Q: The target is a nuclear transport factor 2 family protein from Actinomycetes, possibly a single domain of it.

Target sequence: MPDLPAPAAQAWDAIDRRDWADLRPLLHPYLHWHDRDVALRGRSHVMAHLADHPTPRPPDEVEVRDGQVYRWVRRLLPRPGVRNR

Starting binder sequence: SRLAQQFNQLMSDLQEGFHNKVEAMAKAAGLSKKKIDKLLDYVDRENEKIKDEARKLFEKEVKKGKTKGVLKEVAKLAKKKLKKLNKKVKKLI

A: Every structure and outcome here is a computed prediction, with nothing measured in a lab.

Q: Is the binder swap Gln15→Asp predicted to weaken or strengthen the association with the target?

A: It weakens it, by a large margin. In the parent, the best design so far and for now the starting one, Gln15 on the first helix rests against the target's loop residues Pro29 and Tyr30. The variant has no reliable pose. Aspartate is shorter and charged, and may be a poor substitute for a neutral amide against those rings.

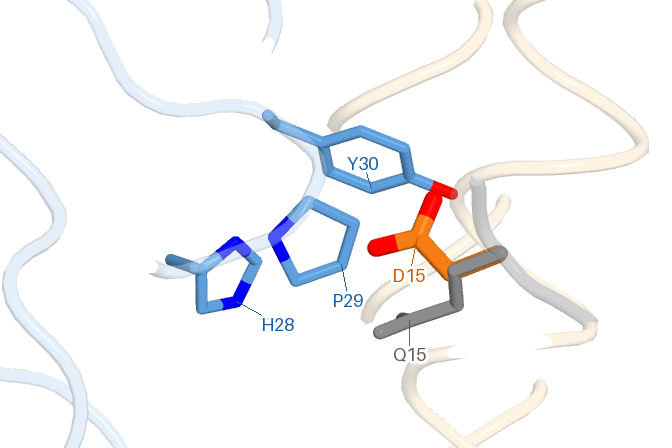
Gln15→Asp laid onto the parent's pose near target His28, Pro29 and Tyr30, with the old side chain gray, the new one orange and target residues blue. The close-ups each come from a single predicted structure, whose polar contacts are dashed; the text counts only contacts that most of the models share.

Q: What happens to predicted binding if we go with Asp41→Leu?

A: It gets much weaker. The binder's Asp41, on the second helix, forms a salt bridge with the target's Arg41, on a strand. Leucine has no charge to offer the arginine, which may be part of why this design's placement becomes uncertain.

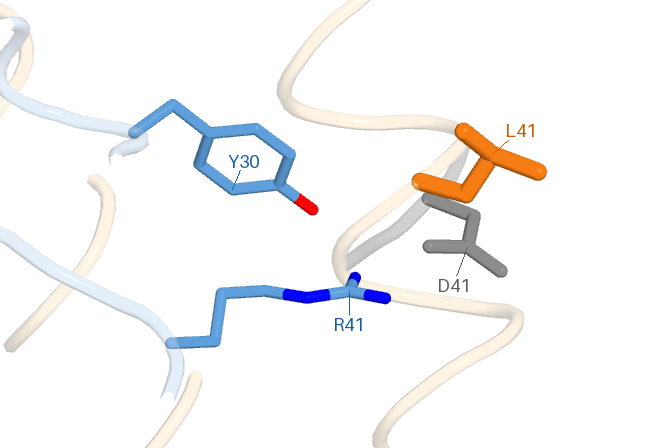
Asp41→Leu beside target Tyr30 and Arg41.

Q: How does Ser12→Leu fare against the parent in the predictions?

A: It fares far worse. The binder's Ser12, on the first helix, hydrogen-bonds to the target's Arg43. Leucine removes the hydroxyl and adds bulk, and no dependable binding arrangement emerges. The spot probably suits a small polar residue.

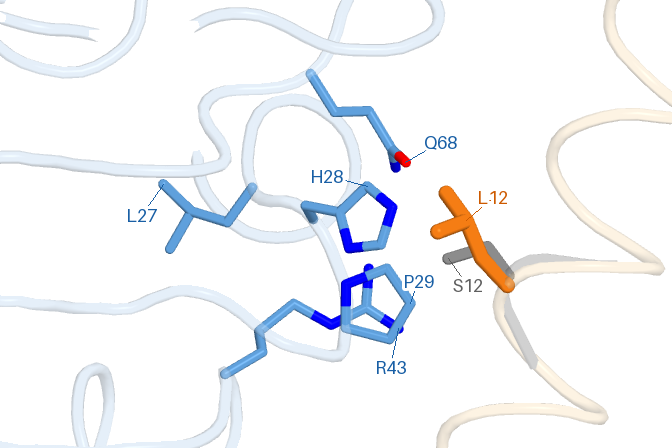
Ser12→Leu laid onto the parent's pose near target Leu27, His28, Pro29, Arg43 and Gln68.

Q: What is the expected affinity change for Asp41→Glu?

A: A large decrease. Glutamate keeps the charge that pairs with the target's Arg41, yet the pose is as uncertain as with leucine. Charge alone is evidently not enough, and the shorter reach of aspartate may be what positions the salt bridge.

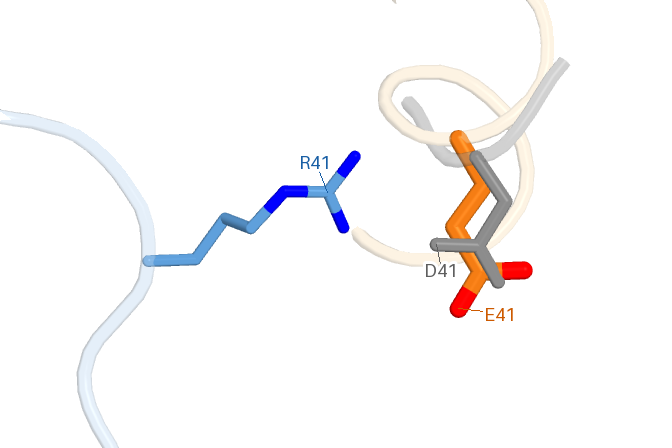
Asp41→Glu beside target Arg41.

Q: Does Gln15→Tyr weaken or strengthen the modelled association?

A: It weakens it greatly. An aromatic ring might in principle stack on the target's Pro29 or Tyr30, where the glutamine lies, but this design finds no convincing fit. The ring may be too broad and rigid for the space.

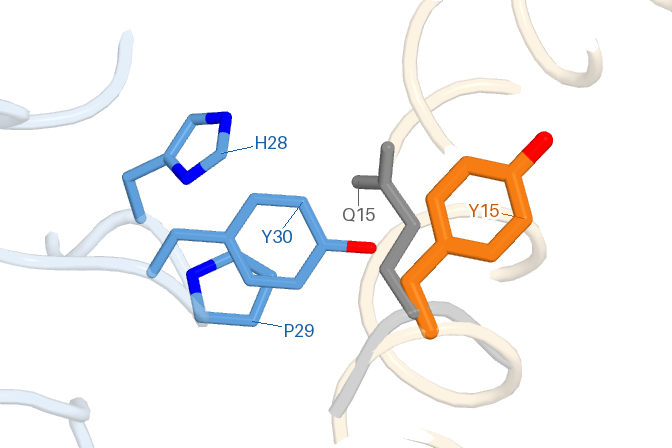
Gln15→Tyr near target His28, Pro29 and Tyr30.

Q: What happens to computed binding with Leu40→Ala?

A: It gets weaker, plainly though less drastically than with the earlier swaps. The binder's Leu40, on the second helix, lies against the target's Arg41 and shares a backbone hydrogen bond with it. The variant's pose is unclear. Alanine keeps the backbone, so the likelier loss is leucine's nonpolar surface against the long arginine side chain.

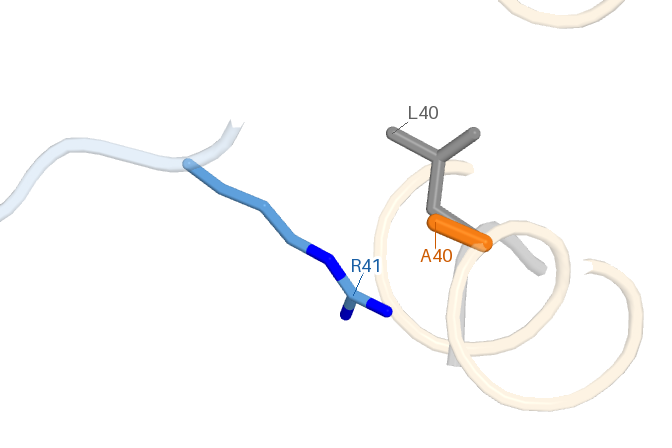
Leu40→Ala beside target Arg41.

Q: How is Glu23→Arg predicted to compare with the parent?

A: It fares worse. The binder's Glu23, on the first helix, both touches and hydrogen-bonds to the target's His45. Arginine replaces a hydrogen-bond acceptor with a donor and brings positive charge toward an arginine-rich surface. Either could explain why the design cannot be placed with confidence.

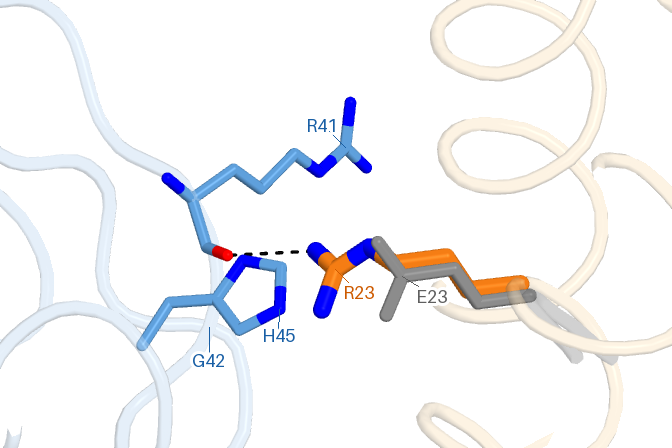
Glu23→Arg near target Arg41, Gly42 and His45.

Q: What affinity change is expected from Asp37→Thr?

A: A steep decrease. The binder's Asp37, on the second helix, has a backbone hydrogen bond with the target's Arg41, and the variant yields no trustworthy pose. That contact alone hardly explains the drop, since threonine has a backbone too. Losing a negative charge near the arginine may matter, as may putting a beta-branched residue in a helix.

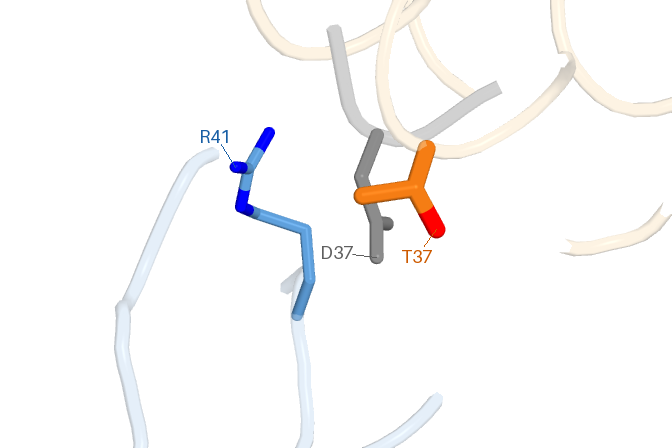
Asp37→Thr beside target Arg41.

Q: Should we expect Glu16→Ile to weaken or strengthen the association?

A: To weaken it sharply. From the first helix, the binder's Glu16 forms salt bridges with the target's Arg24 and Arg43, hydrogen-bonds to its Ser44, and leans on its Pro29 and Arg43. Isoleucine can replace none of the polar bonds, which probably accounts for the lack of a settled pose.

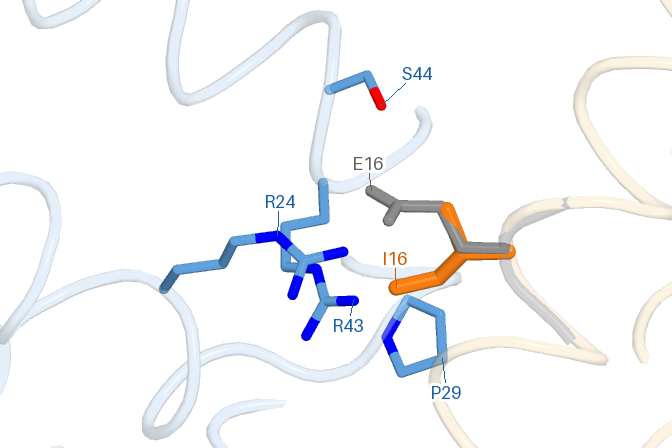
Glu16→Ile laid onto the parent's pose among target Arg24, Pro29, Arg43 and Ser44.

Q: And if we go with Gln15→Lys, what happens to predicted binding?

A: It gets much weaker. Lysine is flexible and could conceivably reach the target's Asp66, but no reliable arrangement replaces glutamine's contact with target Pro29 and Tyr30. With both charges and an aromatic ring faring poorly, glutamine's particular size and neutral amide seem to matter.

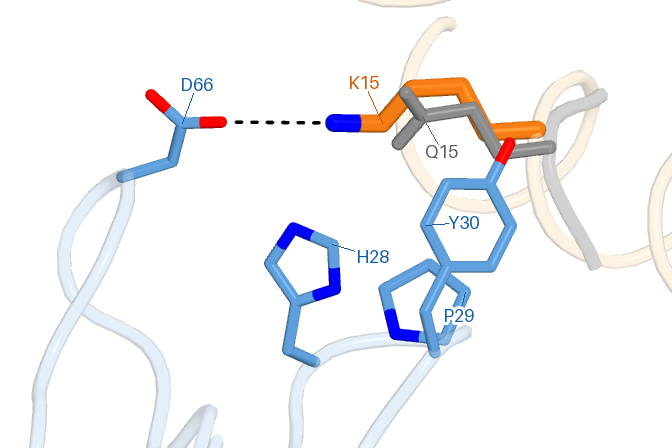
Gln15→Lys near target His28, Pro29, Tyr30 and Asp66.

Q: How does Glu16→Gly fare in the modelling?

A: Far worse than the parent, again with an uncertain pose. Glycine removes the side chain that links the target's Arg24, Arg43 and Ser44, and it can also loosen a helix. Since both a bulky residue and a tiny one lose, the missing carboxylate is the likely common cause.

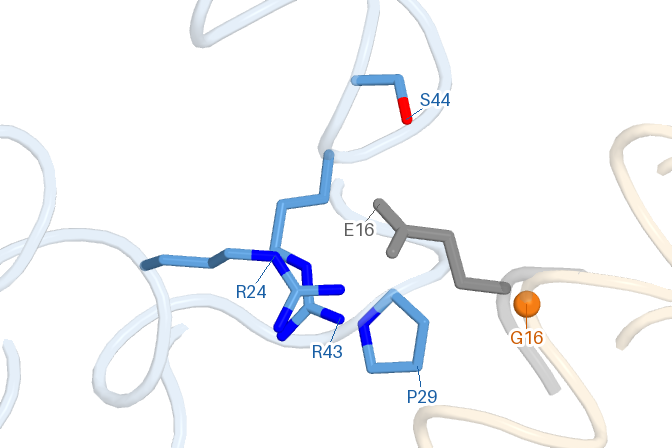
Glu16→Gly laid onto the parent's pose among target Arg24, Pro29, Arg43 and Ser44.

Q: What is the expected affinity change for the binder's Val43→Ala?

A: A large increase, and this design becomes the parent. Neither valine nor alanine at this second-helix position makes a lasting contact with the target, so the contacts do not explain the gain. Alanine favors helices more than valine does and takes less room, so it may steady the helix or let neighboring side chains settle.

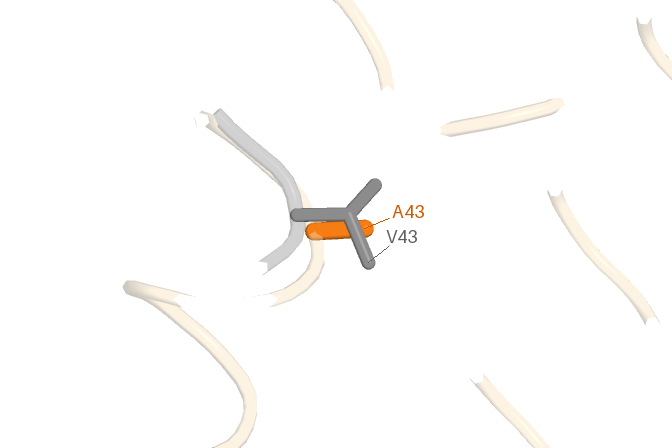
Val43→Ala, with no target residue close enough to be drawn.

Q: On this parent, with Ala43, does Asn47→Phe weaken or strengthen the predicted association?

A: It weakens it considerably. The binder's Asn47, on the second helix, hydrogen-bonds to the target's Tyr30, whereas phenylalanine keeps no consistent contact with the target. Elsewhere, the binder's Ser12 loses a hydrogen bond to target Gln68, and its Gln15 and Glu48 lose a hydrogen bond and a packing contact, respectively, with target Tyr30.

There are gains too: the binder's His19 adds a backbone hydrogen bond with target Tyr30 and touches target Gly42, and its Asp44 bonds to target Tyr70. These apparently cannot make up for the disturbed network around Tyr30.

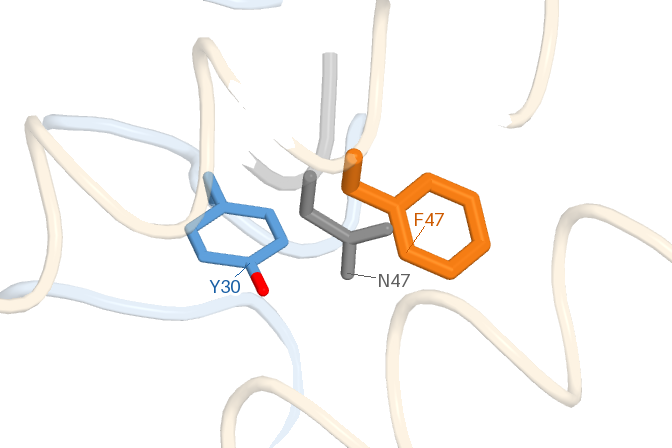
Asn47→Phe beside target Tyr30.

Q: What happens to modelled binding if we go with Gln15→Arg?

A: It gets far weaker. Arginine still lies against the target's Pro29 and Tyr30, and trades glutamine's hydrogen bond to Tyr30 for one to target His28 and a salt bridge with target Asp66. However, the binder's Arg55 loses its own bridge to Asp66, its Ser12 loses the bond to target Gln68, and its Glu23 no longer rests on target His45. The new contacts seem to come at the expense of existing ones, in keeping with a site that suits glutamine's size and neutrality.

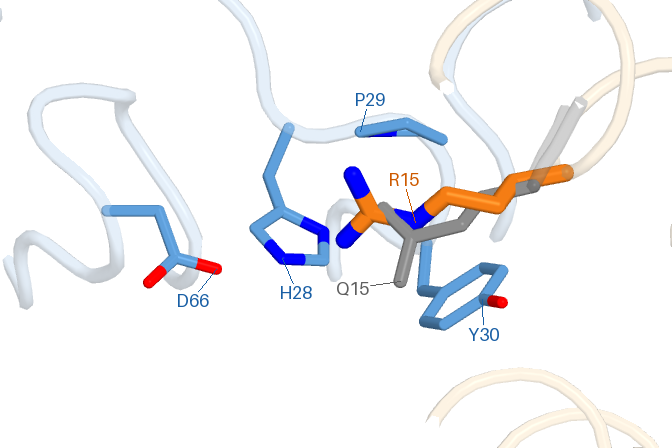
Gln15→Arg near target His28, Pro29, Tyr30 and Asp66.

Q: How does Asn20→Gln fare against the parent, as computed?

A: It fares much worse. Both amides at this position on the binder's first helix hydrogen-bond to the target's Ser44, so the contacts offer no explanation. The extra methylene may strain the geometry, or leave more flexibility to be lost on binding.

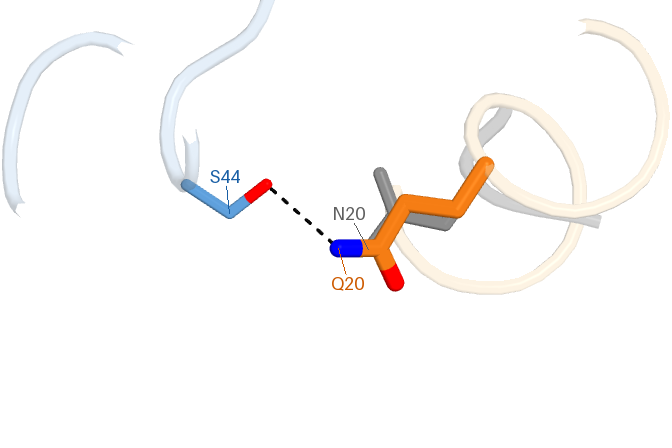
Asn20→Gln beside target Ser44.

Q: What affinity change should we expect for Glu16→Ala?

A: A large decrease, with no clear pose. Alanine is comfortable in a helix, so a loosened backbone is an unlikely explanation here. As with isoleucine and glycine, the probable cause is the loss of the salt bridges to the target's Arg24 and Arg43 and the hydrogen bond to its Ser44.

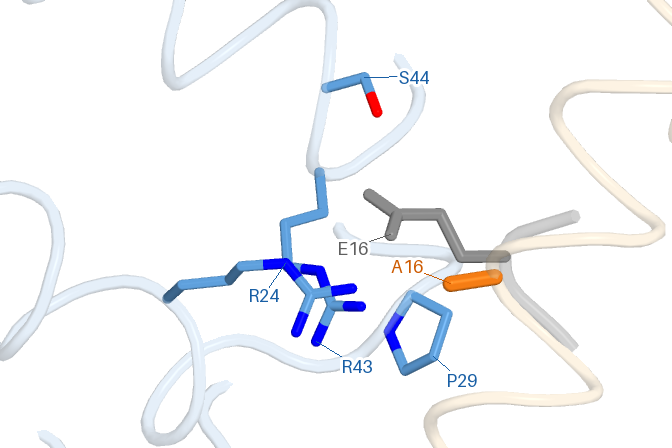
Glu16→Ala among target Arg24, Pro29, Arg43 and Ser44.

Q: Is His19→Phe predicted to weaken or strengthen the association?

A: It strengthens it greatly, and the swap is kept. The binder's His19, on the first helix, sits against the target's Tyr30 and Arg41. Phenylalanine retains both contacts and also reaches target Gly42. Its larger, less polar ring plausibly fills this space better and costs less to bury.

Nearby, the binder's Ala43 now touches target Tyr30, and its Asp44 both touches and hydrogen-bonds to target Tyr70. In exchange, the binder's Gln15 loses its contacts with Tyr30, and its Asp37 loses the backbone bond with target Arg41.

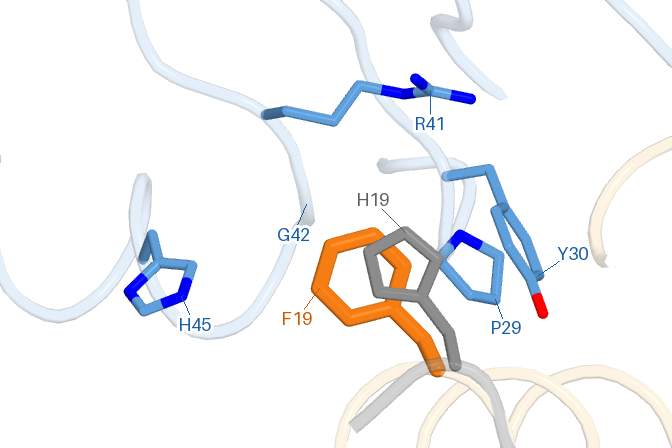
His19→Phe among target Pro29, Tyr30, Arg41, Gly42 and His45.

Q: Which design comes out best overall?

A: The one carrying Val43→Ala and His19→Phe. It is predicted to bind far better than the starting design, and its interface is modelled with confidence.

Final binder sequence: SRLAQQFNQLMSDLQEGFFNKVEAMAKAAGLSKKKIDKLLDYADRENEKIKDEARKLFEKEVKKGKTKGVLKEVAKLAKKKLKKLNKKVKKLI

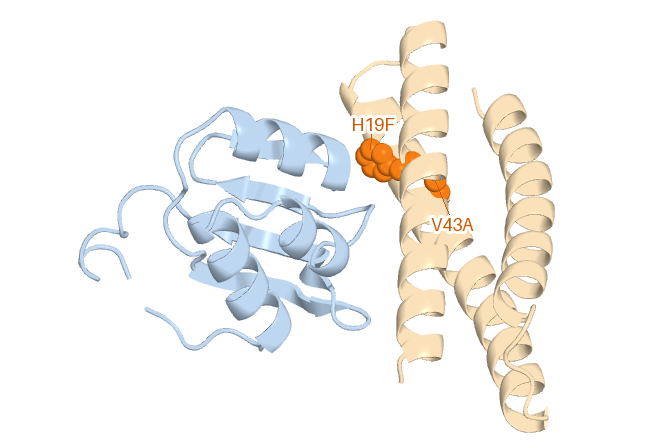
The whole final complex, with the target pale blue, the binder pale orange and the changed side chains, Phe19 and Ala43, as orange spheres.

Q: What does this target want from a binder?

A: The predictions favor a snug patch around the target's Tyr30 and Arg41, surrounded by closely fitted polar contacts. In that patch, the binder does best with an aromatic Phe19, a nonpolar Leu40 against the arginine, a small Ala43, and Asn47 hydrogen-bonding to the tyrosine.

The target's arginines favor acidic partners: binder Glu16 for Arg24 and Arg43, and binder Asp41 for Arg41. Along the binder's first helix, the preference is for a small polar Ser12 by target Arg43 and Gln68, a neutral Gln15 on target Pro29, Asn20 at target Ser44, and Glu23 at target His45. The binder's Asp44 also engages target Tyr30, Arg41 and Tyr70, its Glu48 bonds to target His28, and its Lys51 and Arg55 pair with target Asp66, though none of these four is tested by a swap.

The predictions argue against removing the binder's acids at 16, 23, 37 or 41, putting bulky nonpolar residues at 12 or 47, shrinking Leu40 to alanine, or placing a charge or a tyrosine at 15. They also argue against lengthening a fitted polar side chain, since a single extra methylene at binder position 20 or 41 brings a large predicted loss.